User: What is the target, and where does the binder sit on it?

Advisor: It is a Halobacterium salinarum homolog of the phage PhiH1 repressor protein, possibly just one domain of it. The site combines helical surface with neighboring loops and strands.

User: Here is the target sequence: MVREHSAWLRALDERLLEHLHEAGESNPMLMAEHPRFEEVGISSGQIRERCLQLADAGLAGMTGKGWFDVTTWGQQYLDVKVDSRHQPRRVL

And here is the starting design, an 86-residue minibinder: SNLEKEAKKAEIEQIIEEFLADLEWALKQEGVSDEEIERLYQEGKAFANEVRDTLGELLTPAEIYDTLADYLKGVLKVVRAEAAAQ

The predicted pose of the binder on its target:
């Protein structure tokens, strides 16, 4: 398994949590159209799969049929990860 | 296995429910009348059921979701074009 794949998934997960924190609850179809995710080229179905994994980990929570928001734990995770990583990186 | 097939079927049904909720929500955001929302909802439901019935065993749940998301984008494009023509 290549470390680049793991790092990419972590960066995507952080991007998803950051978006939910900034925009509030959302769904994968809306997120796929947002510039933050459109520039990555990720599909709405792939976003849904990652959101489900984040929810399984307790970093996101389902707020309705297919809608997600960041949890308190997810926000704490972001605070640690954002502090330990360069904030200006918003590229693929 | 039968358990994996049943789990996939259940996930596809959940995806259809999510899609229909998203469609209705999005049409309300566009200011579409309740009567037109009902018509478009039933059309979307028929499309989702057809996708399930014809592609449900061939596609992954994520691919099913993408197919329905593309349909929703198409519906909104038409709705927005009609609104702009008014």
């Amino acid at each position: 398994m290549v470390r680049e794949h793991s790092a990419w998934l972590r960066a995507l997960d952080e991007r998803l949590l950051e978006h939910l924190h900034e925009a509030g609850e959302s769904n994968p179809m809306l997120m796929a159209e947002h510039p933050r995710f459109e520039e990555v080229g990720i599909s709405s179905g792939q976003i849904r799969e990652r959101c489900l994994q984040l929810a399984d980990a307790g970093l996101a929570g389902m707020t309705g049929k297919g809608w997600f928001d960041v949890t308190t734990w997810g926000q704490q995770y972001l605070d640690v990860k954002v502090d330990s990583r360069h904030q200006p990186r918003r590229v693929l | 296995s039968n358990l994996e097939k049943e789990a996939k079927k259940a996930e596809i049904e959940q995806i259809i429910e999510e899609f229909l909720a998203d469609l209705e929500w999005a049409l309300k955001q566009e200011g579409v009348s309740d009567e037109e929302i009902e018509r478009l909802y039933q059309e979307g439901k028929a499309f989702a059921n057809e996708v399930r019935d014809t592609l449900g065993e061939l596609l992954t749940p994520a691919e099913i979701y993408d197919t329905l998301a593309d349909y929703l984008k198409g519906v909104l494009k038409v709705v927005r074009a009609e609104a702009a023509a008014q």

How do they fit together?

Advisor: Binder helices 1 and 3 meet a hydrophobic patch of target Met29, Leu30 and Trp67, and a more polar stretch from target Ser43 to Glu49. All structures here are computed, and each binding outcome reflects a prediction model's rating of the interface, not a measurement. Each step mutates the reference, meaning the best binder so far.

User: What happens with E18L and L72K?

Advisor: Binder Glu18 forms a salt bridge with target Arg48 and rests against target Lys65 and Gly66, while binder Leu72 grazes target Met29. The pair is strongly disfavored by the calculation. On the target, Leu18 keeps only Gly66, Lys72 lies against Met29, and binder Asp22 loses Met29 and Trp67. Losing the charge pair is a plausible cause, though either mutation could contribute.

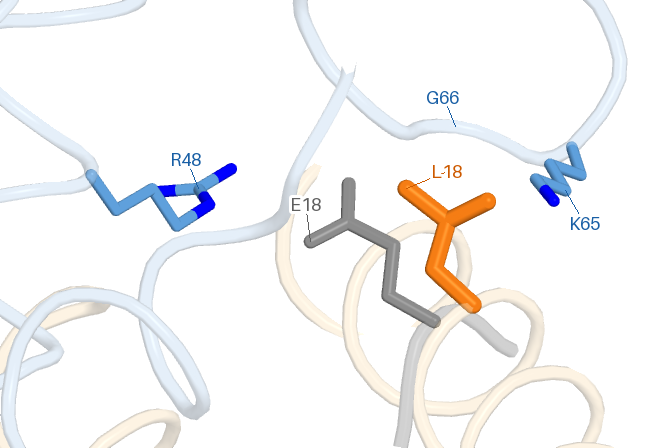
E18L beside target Arg48, Lys65 and Gly66, with the old side chain gray, the new one orange and target residues blue. Here and below, any dashes link polar atoms that lie close in one sampled model; a bond that most other predictions lack is treated as absent in the text.

User: What about E18K with A62T?

Advisor: Besides the bridging Glu18, this replaces binder Ala62, which sits against target Gly45 and Glu49. It is predicted to be very harmful, and no reliable binding mode emerges. A lysine facing target Arg48 and Lys65 would presumably be repelled.

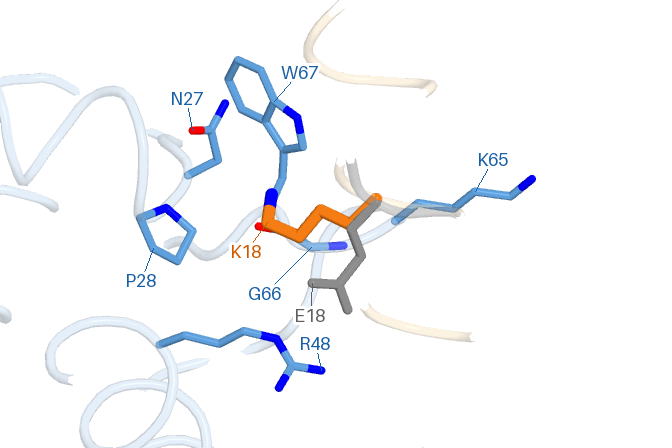
E18K laid onto the reference pose, near target Arg48, Lys65 and Gly66.

User: And Y65F with D66S, on helix 3?

Advisor: Binder Tyr65 nestles among target Pro28, Met29, Ser44, Gly45 and Arg48. Binder Asp66 hydrogen bonds to target Ser43 and Ser44 and to the backbone of Ser44 and Gly45. The change is expected to hurt badly, and the binder's placement becomes uncertain. Serine may be too short and neutral to replace the carboxylate, but the missing tyrosine hydroxyl could matter too.

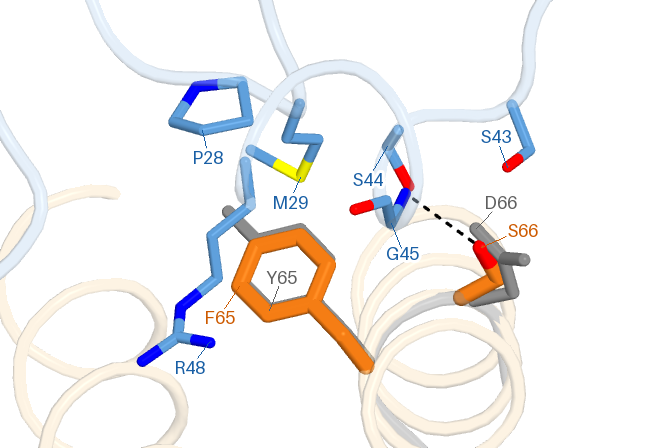
Y65F and D66S near target Met29, Ser43, Ser44 and Gly45.

User: How do I15M and A62L fare?

Advisor: Binder Ile15 leans on target Arg48, and Ala62 on target Gly45 and Glu49. The swap is predicted to be harmless, without improving on the reference. Met15 keeps its partner, and Leu62 adds target Gln46. Meanwhile, binder Asp22 and Asp66 lose hydrogen bonds to target Trp67 and Ser44, respectively, and binder Tyr65 leaves target Pro28. Gains and losses may cancel.

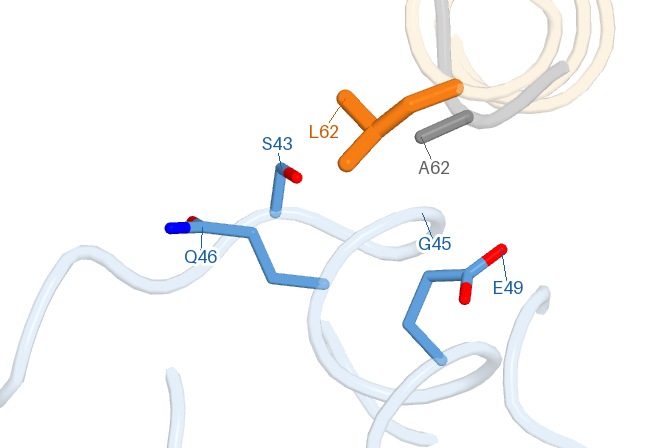
A62L alongside target Gly45, Gln46 and Glu49.

User: What do E17M and E18R do?

Advisor: Binder Glu17 only brushes target Lys65, whereas Glu18 pairs with target Arg48. The variant is far inferior by the score, with no dependable pose. Removing acids and adding a base beside positive target residues probably spoils the charge match.

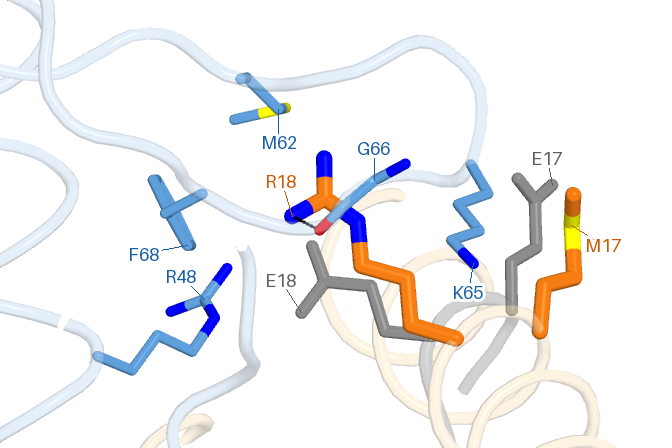
E18R and E17M near target Arg48, Lys65 and Gly66.

User: And E11L with E18D?

Advisor: Both binder glutamates form salt bridges with target Arg48. The calculation heavily disfavors replacing them, and the model cannot place the binder with confidence. Aspartate keeps the charge but may lack the reach, while leucine cannot form a salt bridge at all. Their effects cannot be separated.

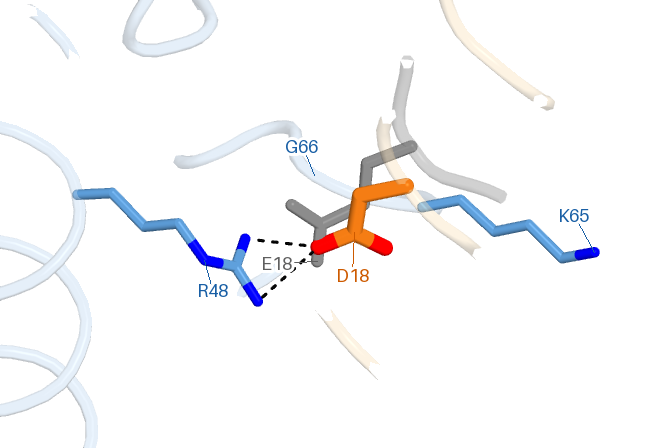
E18D with target Arg48, Lys65 and Gly66.

User: What comes of E17R and L23M?

Advisor: Binder Glu17 skims target Lys65, and binder Leu23 has no lasting target contact. The pair is predicted to be helpful and becomes the reference. Arg17 still only skims that lysine, and Met23 makes no stable contact, so the contacts do not explain the gain.

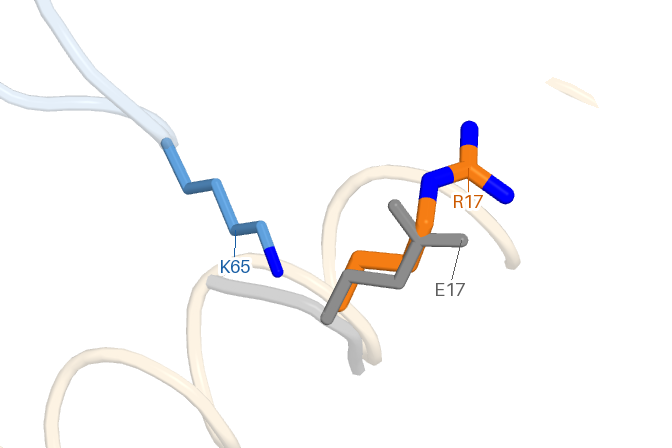
E17R next to target Lys65.

User: From there, what about D22F and E35G?

Advisor: Binder Asp22 touches target Met29 and hydrogen bonds to target Trp67. Binder Glu35, on helix 2, has no regular partner on the target. This step is strongly favored by the calculation, so both mutations join E17R and L23M in the reference.

Phe22 fits against target Asn27, Met29, Leu30 and Trp67. Binder Tyr65 gains a hydrogen bond to target Asn27, and binder Lys73 now forms a salt bridge with target Glu33. Covering a hydrophobic patch with a ring instead of a charge is the likely benefit, although Gly35, still without a partner, could help indirectly.

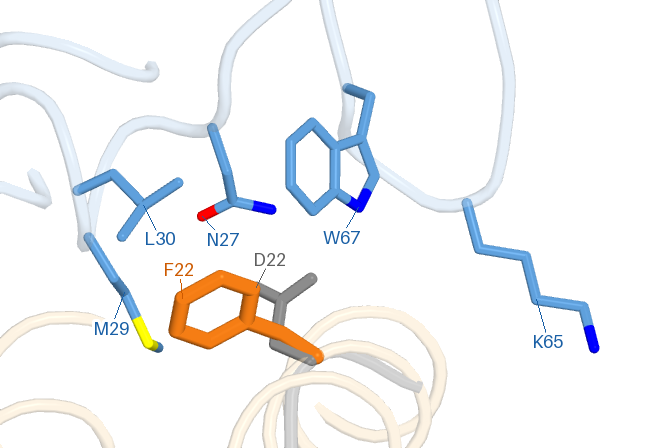
D22F among target Asn27, Met29, Leu30 and Trp67.

User: How about F22N with D66K?

Advisor: Binder Phe22 covers that patch, and Asp66 bonds to the target from Ser43 to Gly45. This is expected to hurt severely. Asn22 only hydrogen bonds to target Trp67, and Lys66 merely rests on target Ser43. Binder Leu72 picks up target Met29, but binder Phe19 and Tyr65 lose it, and the bond from Tyr65 to target Asn27 disappears. Both the hydrophobic cover and the polar anchor seem compromised.

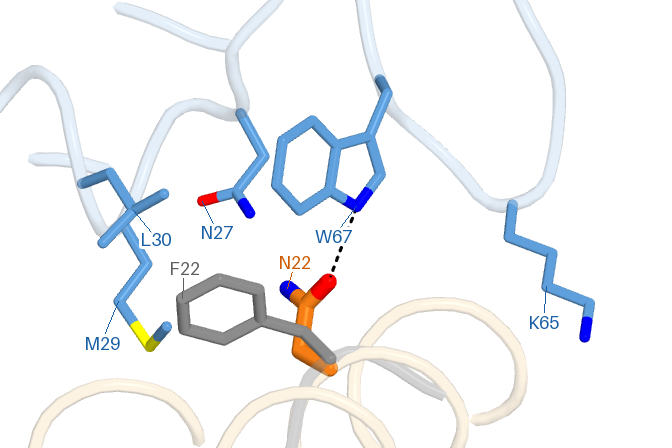
F22N facing target Met29, Leu30 and Trp67.

User: What about F22M and L68M?

Advisor: Binder Phe22 contacts target Asn27, Met29, Leu30 and Trp67, while binder Leu68 hardly reaches that methionine. The result is level with the reference by the score, so the reference stays. Met22 keeps the same partners and Met68 remains marginal, suggesting that hydrophobic bulk serves at position 22 even without a ring.

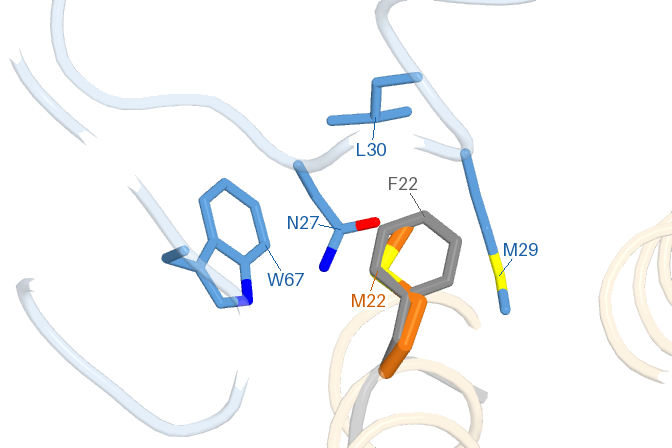
F22M against target Asn27, Met29, Leu30 and Trp67.

User: And F22Y with L68V?

Advisor: These replace the same well-packed Phe22 and peripheral Leu68. They are predicted to be harmless but bring no gain, and are not kept. Tyr22 retains the phenylalanine's partners, Val68 just brushes target Met29, and binder Trp25 slips off target Leu30. The patch apparently accommodates a hydroxyl on the ring.

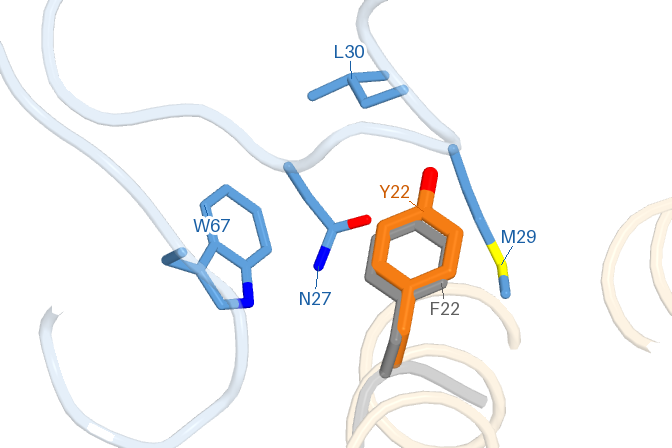
F22Y with target Asn27, Met29, Leu30 and Trp67.

User: What happens with Q14W and E18G?

Advisor: Binder Gln14 grazes target Arg48, the salt bridge partner of Glu18. The variant is markedly inferior by the score. The binder shifts, Trp14 only skims target Arg48 and Met62, Gly18 scarcely meets target Lys65, and binder Phe19 loses target Met29. A loosely placed ring seems unable to make up for the missing glutamate.

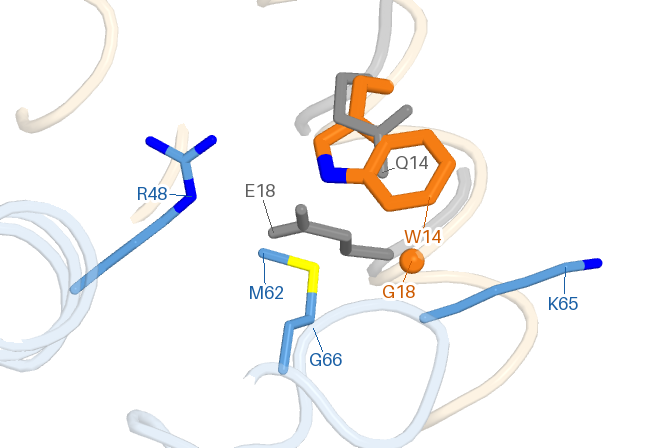
E18G and Q14W near target Arg48, Met62 and Lys65.

User: What of D66E and A69V?

Advisor: Binder Asp66 bonds to the target's Ser43 to Gly45 stretch, and binder Ala69 touches target Met29. The calculation disfavors this pair by a wide margin. Glu66 lies against target Ser43 and Gly45 but hydrogen bonds only to Ser43, while Val69 contacts target Met29 and Ser44. Those backbone groups begin a helix, a classic place for a carboxylate, and glutamate may be too long to engage them. Valine could also crowd the spot.

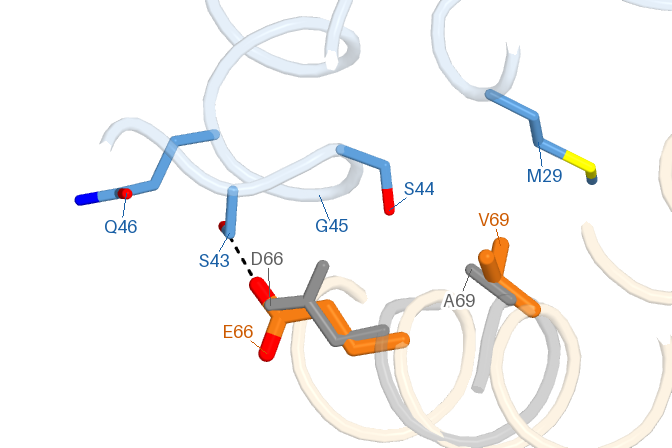
D66E and A69V around target Met29, Ser43, Ser44 and Gly45.

User: And A62H with D66N?

Advisor: Binder Ala62 abuts target Gly45 and Glu49, close to the hydrogen bonds of Asp66. This is expected to hurt, though more moderately. His62 keeps its neighbors and adds a hydrogen bond to target Glu49. Asn66 retains the bonds except that to the backbone of target Ser44. Matching aspartate's shape without its charge may be only a partial substitute, though the histidine could share the blame.

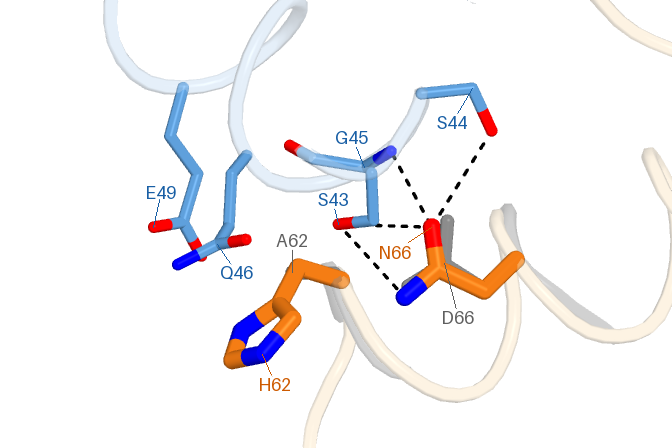
D66N and A62H beside target Ser43, Ser44, Gly45 and Glu49.

User: How do F19L and Y65M turn out?

Advisor: Both binder rings press on target Met29. Tyr65 also bonds to target Asn27 and touches Pro28, Ser44, Gly45 and Arg48 there. The change is predicted to be very harmful. The pose moves, and although Leu19 keeps target Met29, Met65 loses both it and target Asn27. Binder Asp66 loses the target's Ser44 backbone, and binder Lys73 its salt bridge. The rigid rings may be what holds the binder in register.

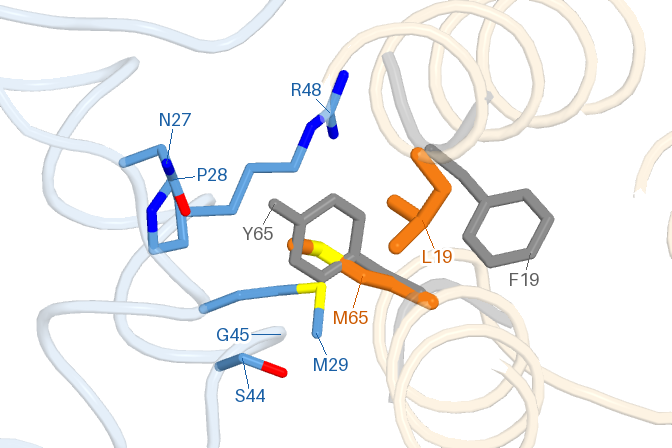
Y65M and F19L near target Asn27, Pro28, Met29 and Arg48.

User: What about F22V and D66I?

Advisor: Binder Phe22 fills the patch around target Met29, and Asp66 anchors at target Ser43 to Gly45. The pair is sharply disfavored by the calculation. Val22 keeps the patch except Met29, and Ile66 only touches target Gly45. Binder Ile15 loses target Arg48, while binder Glu18 trades target Arg48 and Gly66 for a hydrogen bond to target Asn27. Binder Leu72 and Lys73 gain target Met29 and Glu38, respectively. Valine may be too small, and isoleucine's side chain cannot hydrogen bond.

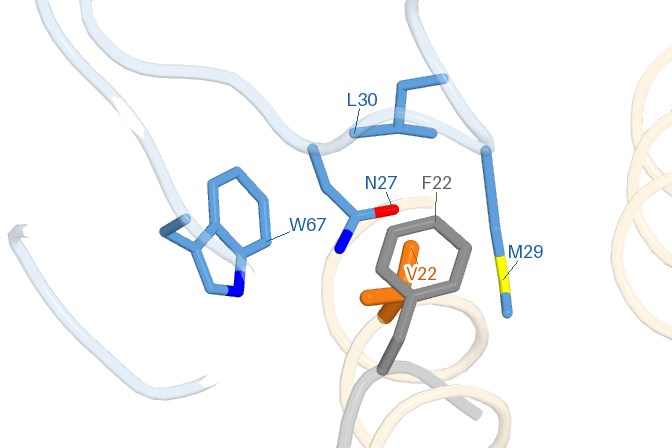
F22V opposite target Asn27, Met29, Leu30 and Trp67.

User: Which design is best overall?

Advisor: The one carrying E17R, L23M, D22F and E35G. It is far superior to the start by the score, and its interface is predicted with confidence.

Its sequence is: SNLEKEAKKAEIEQIIREFLAFMEWALKQEGVSDGEIERLYQEGKAFANEVRDTLGELLTPAEIYDTLADYLKGVLKVVRAEAAAQ

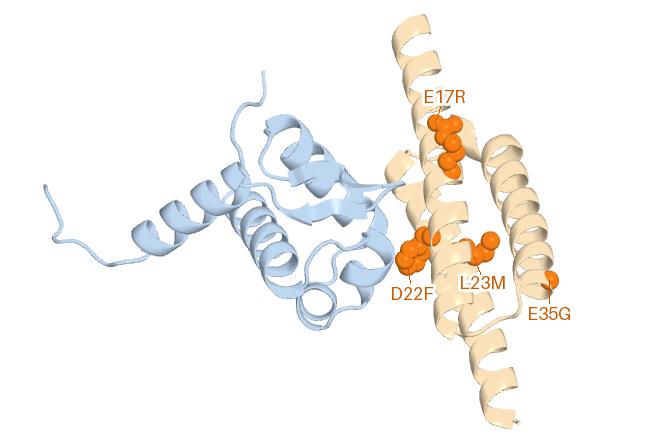
The final complex, with the target pale blue, the binder pale orange and side chains that differ from the start as orange spheres.

User: So what does this target want from a binder?

Advisor: The predictions favor a large hydrophobic side chain at binder position 22, whether phenylalanine, methionine or tyrosine, covering target Met29, Leu30 and Trp67. Binder Phe19, Trp25, Tyr65 and Ala69 complete that packing, with Tyr65 also bonding to target Asn27.

They also favor binder Glu18, joined by Glu11, at target Arg48, and binder Asp66 at target Ser43 to Gly45. Binder Lys73 adds a salt bridge to target Glu33. Binder positions 15, 62 and 68 appear to tolerate some hydrophobic swaps.

The predictions argue against small or charged residues at binder position 22, against replacing Tyr65, and against altering the length or charge of Glu18 or Asp66. Because mutations come in pairs, these single-position preferences are inferences, best supported at positions 18 and 66, where every replacement accompanies a predicted loss.